The surface this binder covers is the face of a β-sheet on a bacterial protein, the Na+-translocating membrane potential-generating system MpsC domain-containing protein. Phenylalanine, valine and isoleucine side chains lie exposed across the strands, with charged residues around them and an acidic loop at one end.

The target sequence is: MKNSIPRGEAEHQISQAIIRFEQEYMGRGPEEVRTVIFDDIIFVRLKGVLTPAEKQLANTEDNQKGRSLIKQVRQELLEKARPLLERIIIDITGCEIVSLHTDISIATGERVIIFTLVRALKFNA

The starting design, a helical minibinder of 73 residues, is: SNKELIEYLIDLKGDDAIDFLLEHATDDSLEKLGEVAKEYVDNEEGTDDDVAKVSVILEFIRAEIERRRRERQ

The two are predicted to dock like this:
């Protein structure tokens, strides 16, 4: 841990790093990022992640096909970006990653990212 | 915070994310999540709708804890 920073500080640093990642890698930043650290689990919730083109695709007559295409594209982008996302977490927390789960809600334009870590994180008050 | 964590759990209901947590969370983390969820429900810390959603999440957590206990036997 970076000199035993407070939990809220670590959560904020992760949120800011994820915003920069989205801006640099996806070409736009989300409207909001919130991070909660709980034991060996990190929850990151992003709001406002869909582009105007993706919103149009999600609202076509065959919106199930549009939603599937958006999820497929986002899945492929995530797989290419996974090492960078994991590096962000490792750099901030000093802890290695066991697994990463992500999904996107097309209806709300929100993404969740869940990291599980090799150990529980410890924080000073 | 525990309240902030519960609010995230409410938003995860019905997503693959709940299944992911149940699959990968340690026994200790599941017990702690269950305690936080139970406190939320017992103290009615949100709207009636939110409390009902957390109650469902608590049932999933308890079922997974019991499933793990049976597998160890």
């Amino acid at each position: 841990m970076k000199n035993s920073i407070p939990r809220g500080e670590a959560e904020h640093q992760i949120s800011q790093a994820i915003i920069r990642f989205e801006q640099e890698y996806m070409g736009r930043g989300p409207e909001e990022v919130r991070t909660v650290i709980f034991d060996d689990i990190i929850f990151v919730r992003l709001k406002g992640v869909l582009t105007p083109a993706e919103k149009q695709l999600a609202n076509t007559e065959d919106n199930q096909k549009g939603r599937s295409l958006i999820k497929q594209v986002r899945q492929e982008l995530l797989e290419k970006a996974r090492p960078l996302l994991e590096r962000i977490i490792i750099d901030i927390t000093g802890c290695e990653i066991v697994s990463l789960h992500t999904d996107i809600s097309i209806a709300t334009g929100e993404r969740v990212i869940i990291f599980t870590l090799v150990r529980a994180l410890k924080f000073n008050a | 915070s525990n309240k902030e964590l519960i609010e995230y759990l409410i938003d995860l209901k019905g997503d693959d994310a709940i299944d992911f947590l149940l699959e990968h969370a340690t026994d200790d983390s599941l017990e702690k999540l269950g305690e936080v969820a139970k406190e939320y429900v017992d103290n009615e810390e949100g709207t009636d709708d939110d409390v009902a959603k957390v109650s469902v999440i608590l049932e999933f957590i308890r079922a997974e804890i019991e499933r793990r206990r049976r597998e160890r036997q």

All the structures and binding changes here are computational predictions rather than observations. Each mutant is made from, and compared with, the best design so far, which I call the baseline.

Changing the binder's Asp11 to Trp seems to do nothing for predicted binding. On the first helix, the aspartate forms a salt bridge with target Arg45. The tryptophan instead lies against target Arg34, Arg45 and Lys47, with a backbone hydrogen bond to Arg45. The binder shifts, gaining some contacts while its Leu5 and Leu9 leave target Phe43, so gains and losses may cancel. Asp11 stays.

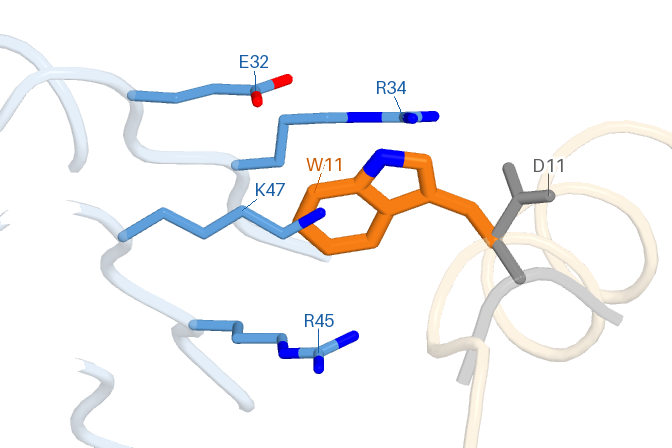
Binder Asp11 to Trp, with the old side chain in gray, the new one in orange, and target Glu32, Arg34, Arg45 and Lys47 in blue. Throughout, dashed lines are the polar contacts of just the one model drawn; the description keeps to bonds found in a majority of the models.

All told, the Ser29 to Lys mutant is predicted to bind more weakly. This serine, on the binder's third helix, hydrogen-bonds to Asp39 and Asp40 in the target's acidic loop. Lysine would match their charge, but the mutant cannot be placed reliably, and I suspect a short hydroxyl fits where a long, flexible chain does not.

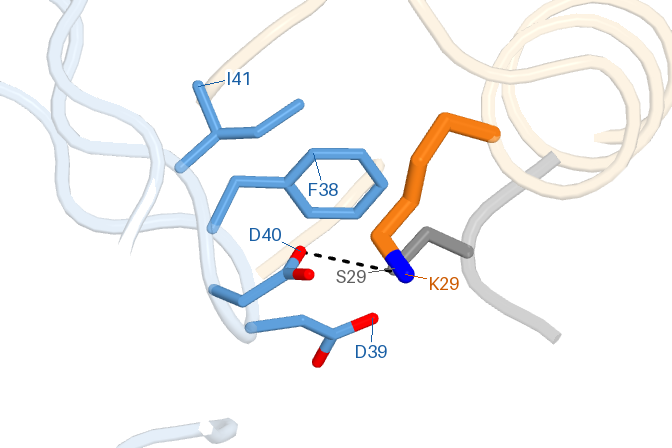
Binder Ser29 to Lys, beside target Phe38, Asp39, Asp40 and Ile41.

Set against the baseline, the computed affinity of Asp16 to Pro comes out behind. This binder loop residue sits near target Asp103, so removing its charge ought to relieve repulsion. Proline also restricts the backbone, which may cost more, though there is no dependable model of the complex to check.

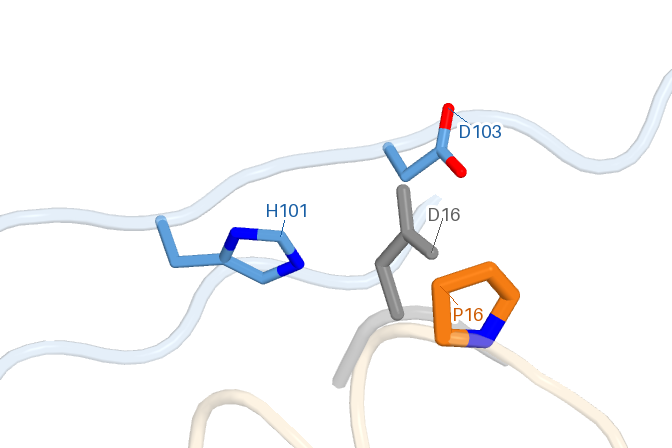
Binder Asp16 to Pro, near target His101 and Asp103.

Mutating Tyr8 to Met appears to leave predicted binding where it is. From the binder's first helix, the ring rests on target Arg34, Val36 and Phe43. Methionine keeps the two hydrophobic partners and gives up the arginine, suggesting that the ring is dispensable. The baseline is unchanged.

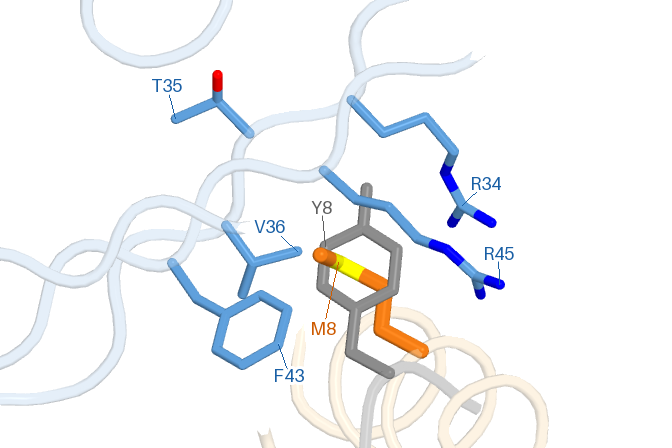
Binder Tyr8 to Met, with target Arg34, Val36, Phe43 and Arg45.

Taken together, Leu12 to Tyr, Ser29 to His and Leu33 to Met give a mutant expected to bind more weakly. In the baseline, binder Leu12 reaches from a loop to target Phe43 and Val112, binder Ser29 holds the acidic loop, and binder Leu33 leans from the third helix onto target Phe38. The new side chains may crowd these sites, but their arrangement is uncertain and I cannot single one out.

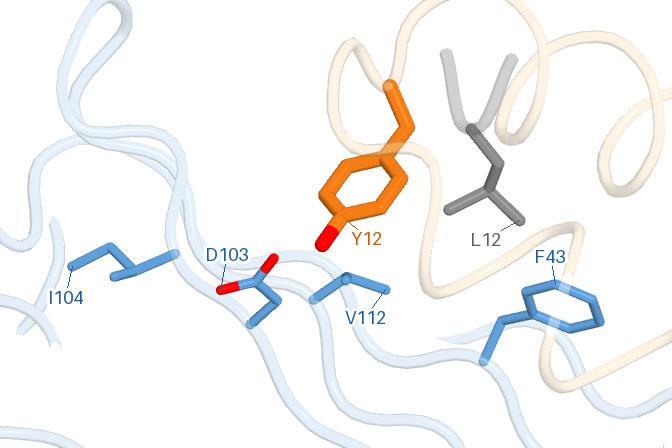
Binder Leu12 to Tyr, with target Phe43, Asp103, Ile104 and Val112.

In modelled affinity, Phe20 to Tyr falls behind the baseline. The phenylalanine, on the binder's second helix, lies across target Ser99, Leu100, His101, Ile114 and Thr116. Tyrosine adds only a hydroxyl, yet no clear binding mode emerges. Perhaps that group lacks room or a hydrogen-bonding partner.

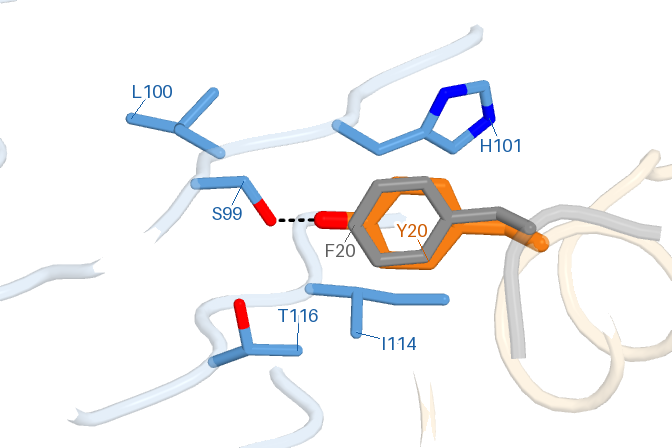
Binder Phe20 to Tyr, against target Ser99, Leu100, His101, Ile114 and Thr116.

Changing the same Phe20 to His seems to hurt predicted binding. Histidine is smaller, so excess bulk cannot explain both results. Its placement is unsettled too, and the simpler inference is that the patch around target Ile114 prefers a nonpolar partner.

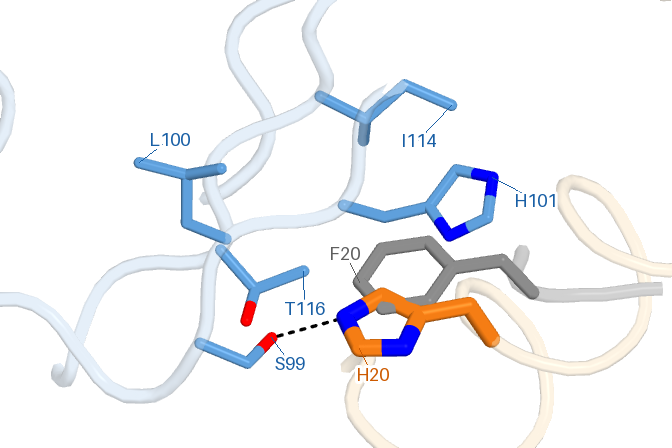
Binder Phe20 to His, with target residues including His101, Ile114 and Thr116.

On balance, the Phe20 to Leu mutant is predicted to bind no differently. Leucine keeps target His101 and Ile114 and picks up Thr102, while losing Ser99, Leu100 and Thr116. Contacts shuffle elsewhere, including loss of the salt bridge from binder Glu4 to target Arg34. An aliphatic side chain apparently serves as well as the ring, but the baseline keeps phenylalanine.

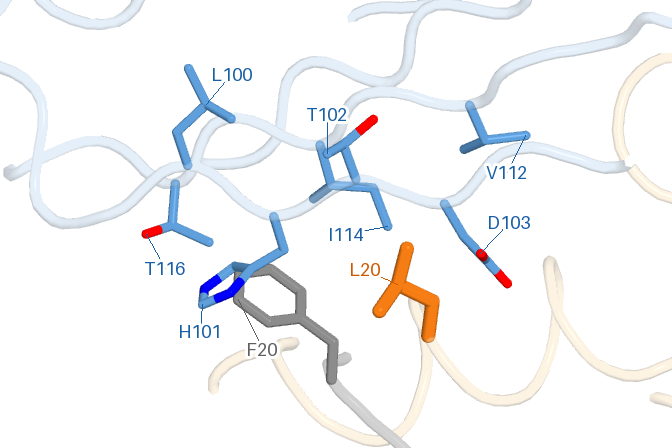
Binder Phe20 to Leu, with target residues including His101, Thr102 and Ile114.

The predicted affinity of Thr26 to Asp trails the baseline's. The threonine, in the loop after the binder's second helix, only grazes target Asp40. The mutant's geometry is unreliable, but repulsion between neighbouring carboxylates is a reasonable guess.

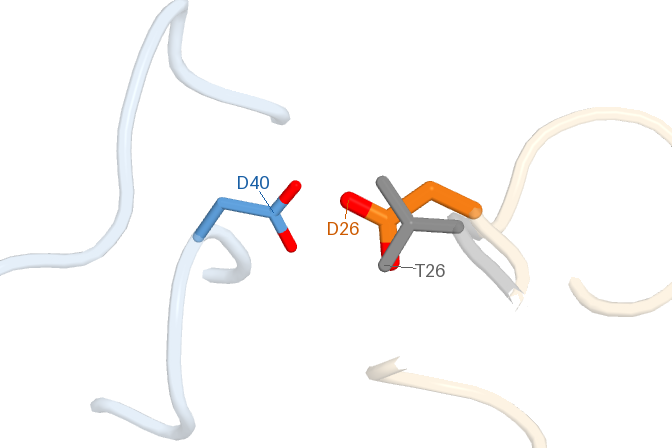
Binder Thr26 to Asp, next to target Asp40.

The Leu9 to Gly mutation looks harmful in the prediction. Binder Leu9 touches target Phe43, and glycine has no side chain to offer it. Glycine is also a poor helix former and may loosen the first helix. Without a convincing complex, I cannot separate the two effects.

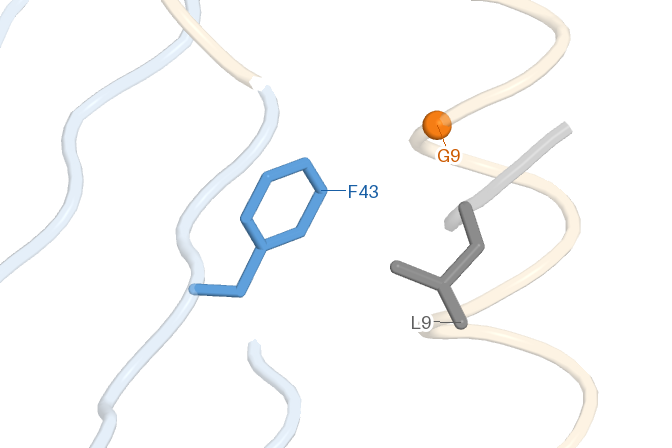
Binder Leu9 to Gly, opposite target Phe43.

Overall, the mutant combining Asp11 to Glu, Phe20 to Gln and Leu21 to Lys is computed to bind more weakly. The first mutation preserves the charge that pairs with target Arg45. The others make the binder's second helix polar where it covers target Ile114 and, through Leu21, target Ile41 and Phe43. That seems the likelier problem, although the mutations come together and their new contacts are undefined.

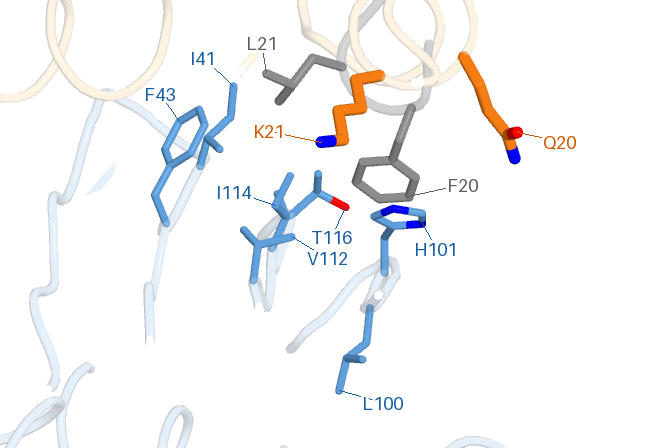
Binder Phe20 to Gln and Leu21 to Lys, over target Ile41, Phe43, His101 and Ile114.

Against the baseline, Leu5 to Val comes out even in predicted affinity. The shorter side chain on the binder's first helix still reaches target Val36 and Phe38, though no longer Phe43. Binder Leu9 also loses that ring, while binder Leu12 and Phe20 gain contacts that may compensate. The starting design remains the baseline.

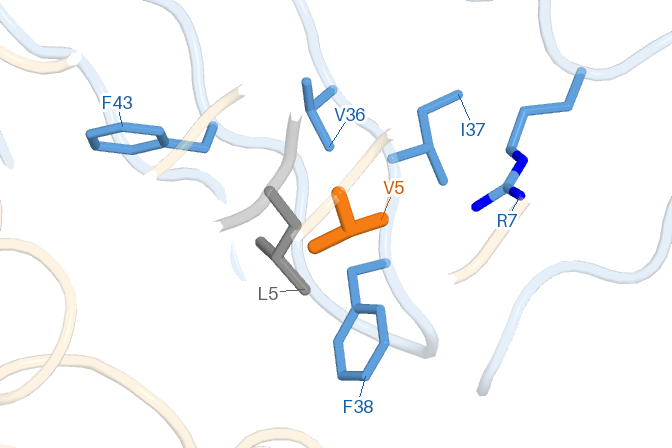
Binder Leu5 to Val, near target Val36, Phe38 and Phe43.

Combining Asp16 to Ser, Ala17 to Ser and Ser29 to Asp seems to hurt modelled binding. The first removes a like charge near target Asp103, and the second alters a binder residue that just brushes target His101 and Ile114. The third sets a carboxylate where serine bonded to target Asp39 and Asp40. I suspect that repulsion, but it is not tested alone and the complex is poorly determined.

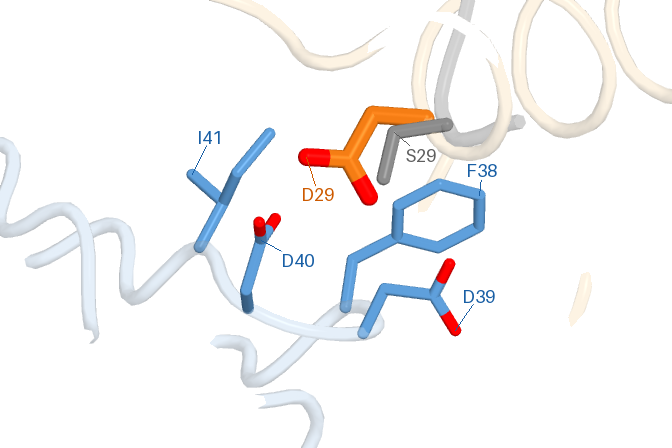
Binder Ser29 to Asp, beside target Phe38, Asp39, Asp40 and Ile41.

All told, the mutant carrying Glu4 to His, Tyr8 to Val and Asp15 to Ile is predicted to bind far more strongly. Asp15, in the loop after the binder's first helix, has no steady partner, whereas isoleucine settles against target Asp103, Ile104, Ser105, Glu110, Arg111 and Val112. An aspartate is probably unwelcome between those acids, while isoleucine can cover the nonpolar parts of both strands.

On the first helix, His4 keeps target Val36 but loses the salt bridge to target Arg34, which binder Glu7 takes over. Val8 retains target Arg34 and Phe43 and trades Val36 for Arg45, and binder Asp11 gains a salt bridge to target Lys47. The isoleucine's new patch is the most conspicuous change, but the credit belongs to the set. All three mutations go into the new baseline.

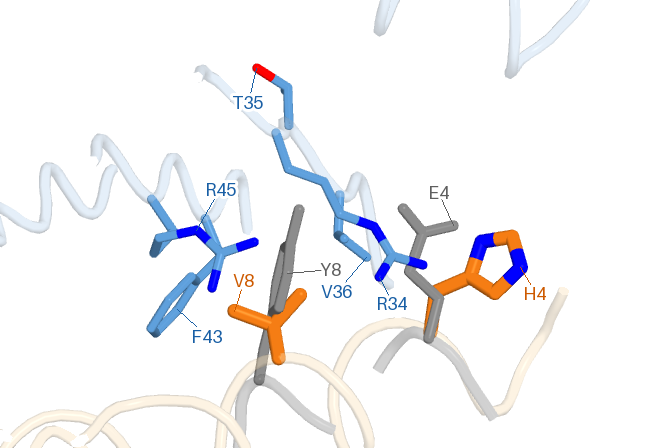
Binder Tyr8 to Val and Glu4 to His, with target Arg34, Val36, Phe43 and Arg45.

Set against this baseline, the computed affinity of His4 to Lys comes out ahead. Like histidine, the binder's lysine lies on target Val36, but it also forms a salt bridge with Glu11 on a target helix. Its hydrocarbon stem and charged tip seem to suit the two partners in turn. Lys4 is carried forward.

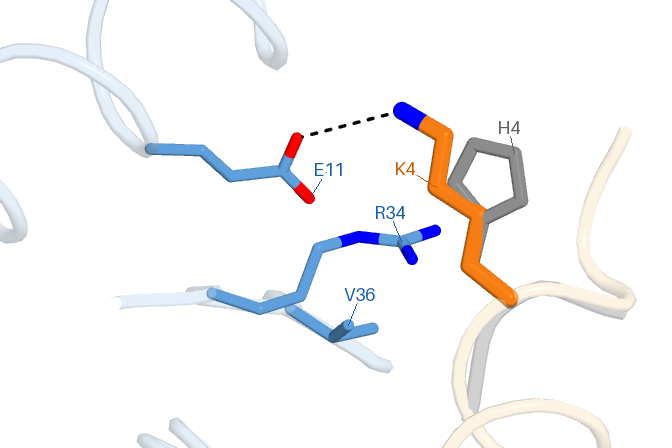
Binder His4 to Lys, with target Glu11, Arg34 and Val36.

Made in this background, the Phe20 to Leu mutation seems to help predicted binding, and it is kept. The binder's phenylalanine by now contacts only target Ile114. Leucine preserves that contact, and neighbouring binder Leu21 reaches Ile114 as well. The same mutation is neutral in the starting design, where the ring has a broader footprint to lose. Here the smaller side chain may let the second helix settle at little cost.

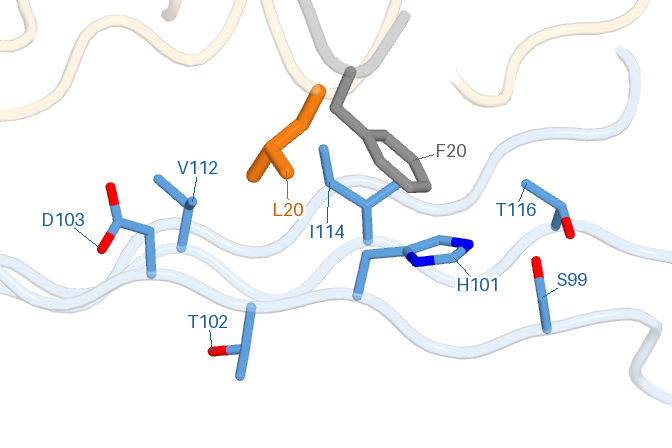
Binder Phe20 to Leu, with target residues including His101, Val112 and Ile114.

The best design therefore carries Glu4 to Lys, Tyr8 to Val, Asp15 to Ile and Phe20 to Leu. Its interface is modelled with confidence, and it is predicted to bind far better than the start.

Its sequence is: SNKKLIEVLIDLKGIDAIDLLLEHATDDSLEKLGEVAKEYVDNEEGTDDDVAKVSVILEFIRAEIERRRRERQ

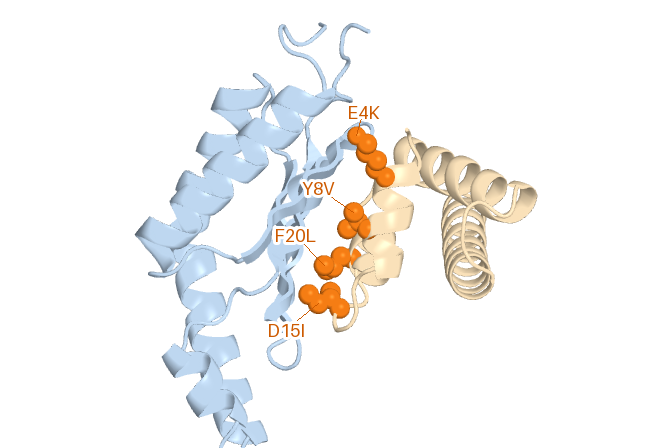
The whole final complex, with the target in pale blue, the binder in pale orange and the side chains that differ from the start as orange spheres.

What the predictions favor on this target is a largely aliphatic cover for the sheet. Binder Leu5, Val8, Leu9, Ala17 and Leu21 surround target Phe43, and binder Leu20 and Leu21 share target Ile114. The binder's Leu5, Leu33 and Val36 meet target Phe38. From the first loop, binder Leu12 and Ile15 cover target Val112, with the isoleucine extending onto the adjacent strand and the backbone between them hydrogen-bonding to target Glu110.

Around the rim, they favor matched polar groups: a long positive side chain at binder position 4 for target Glu11, and a small hydroxyl at binder positions 26 and 29 for the acidic loop, where binder Lys32 adds a salt bridge. Binder Asp11 pairs with target Arg45 and Lys47, although tryptophan is tolerated there in the starting design. In the binder, the predictions argue against polar side chains at position 20, new negative charge facing the acidic loop, lysine at 29, glycine at 9 and proline at 16. They also suggest retrying a neutral hydrophobic swap once the interface around it has changed.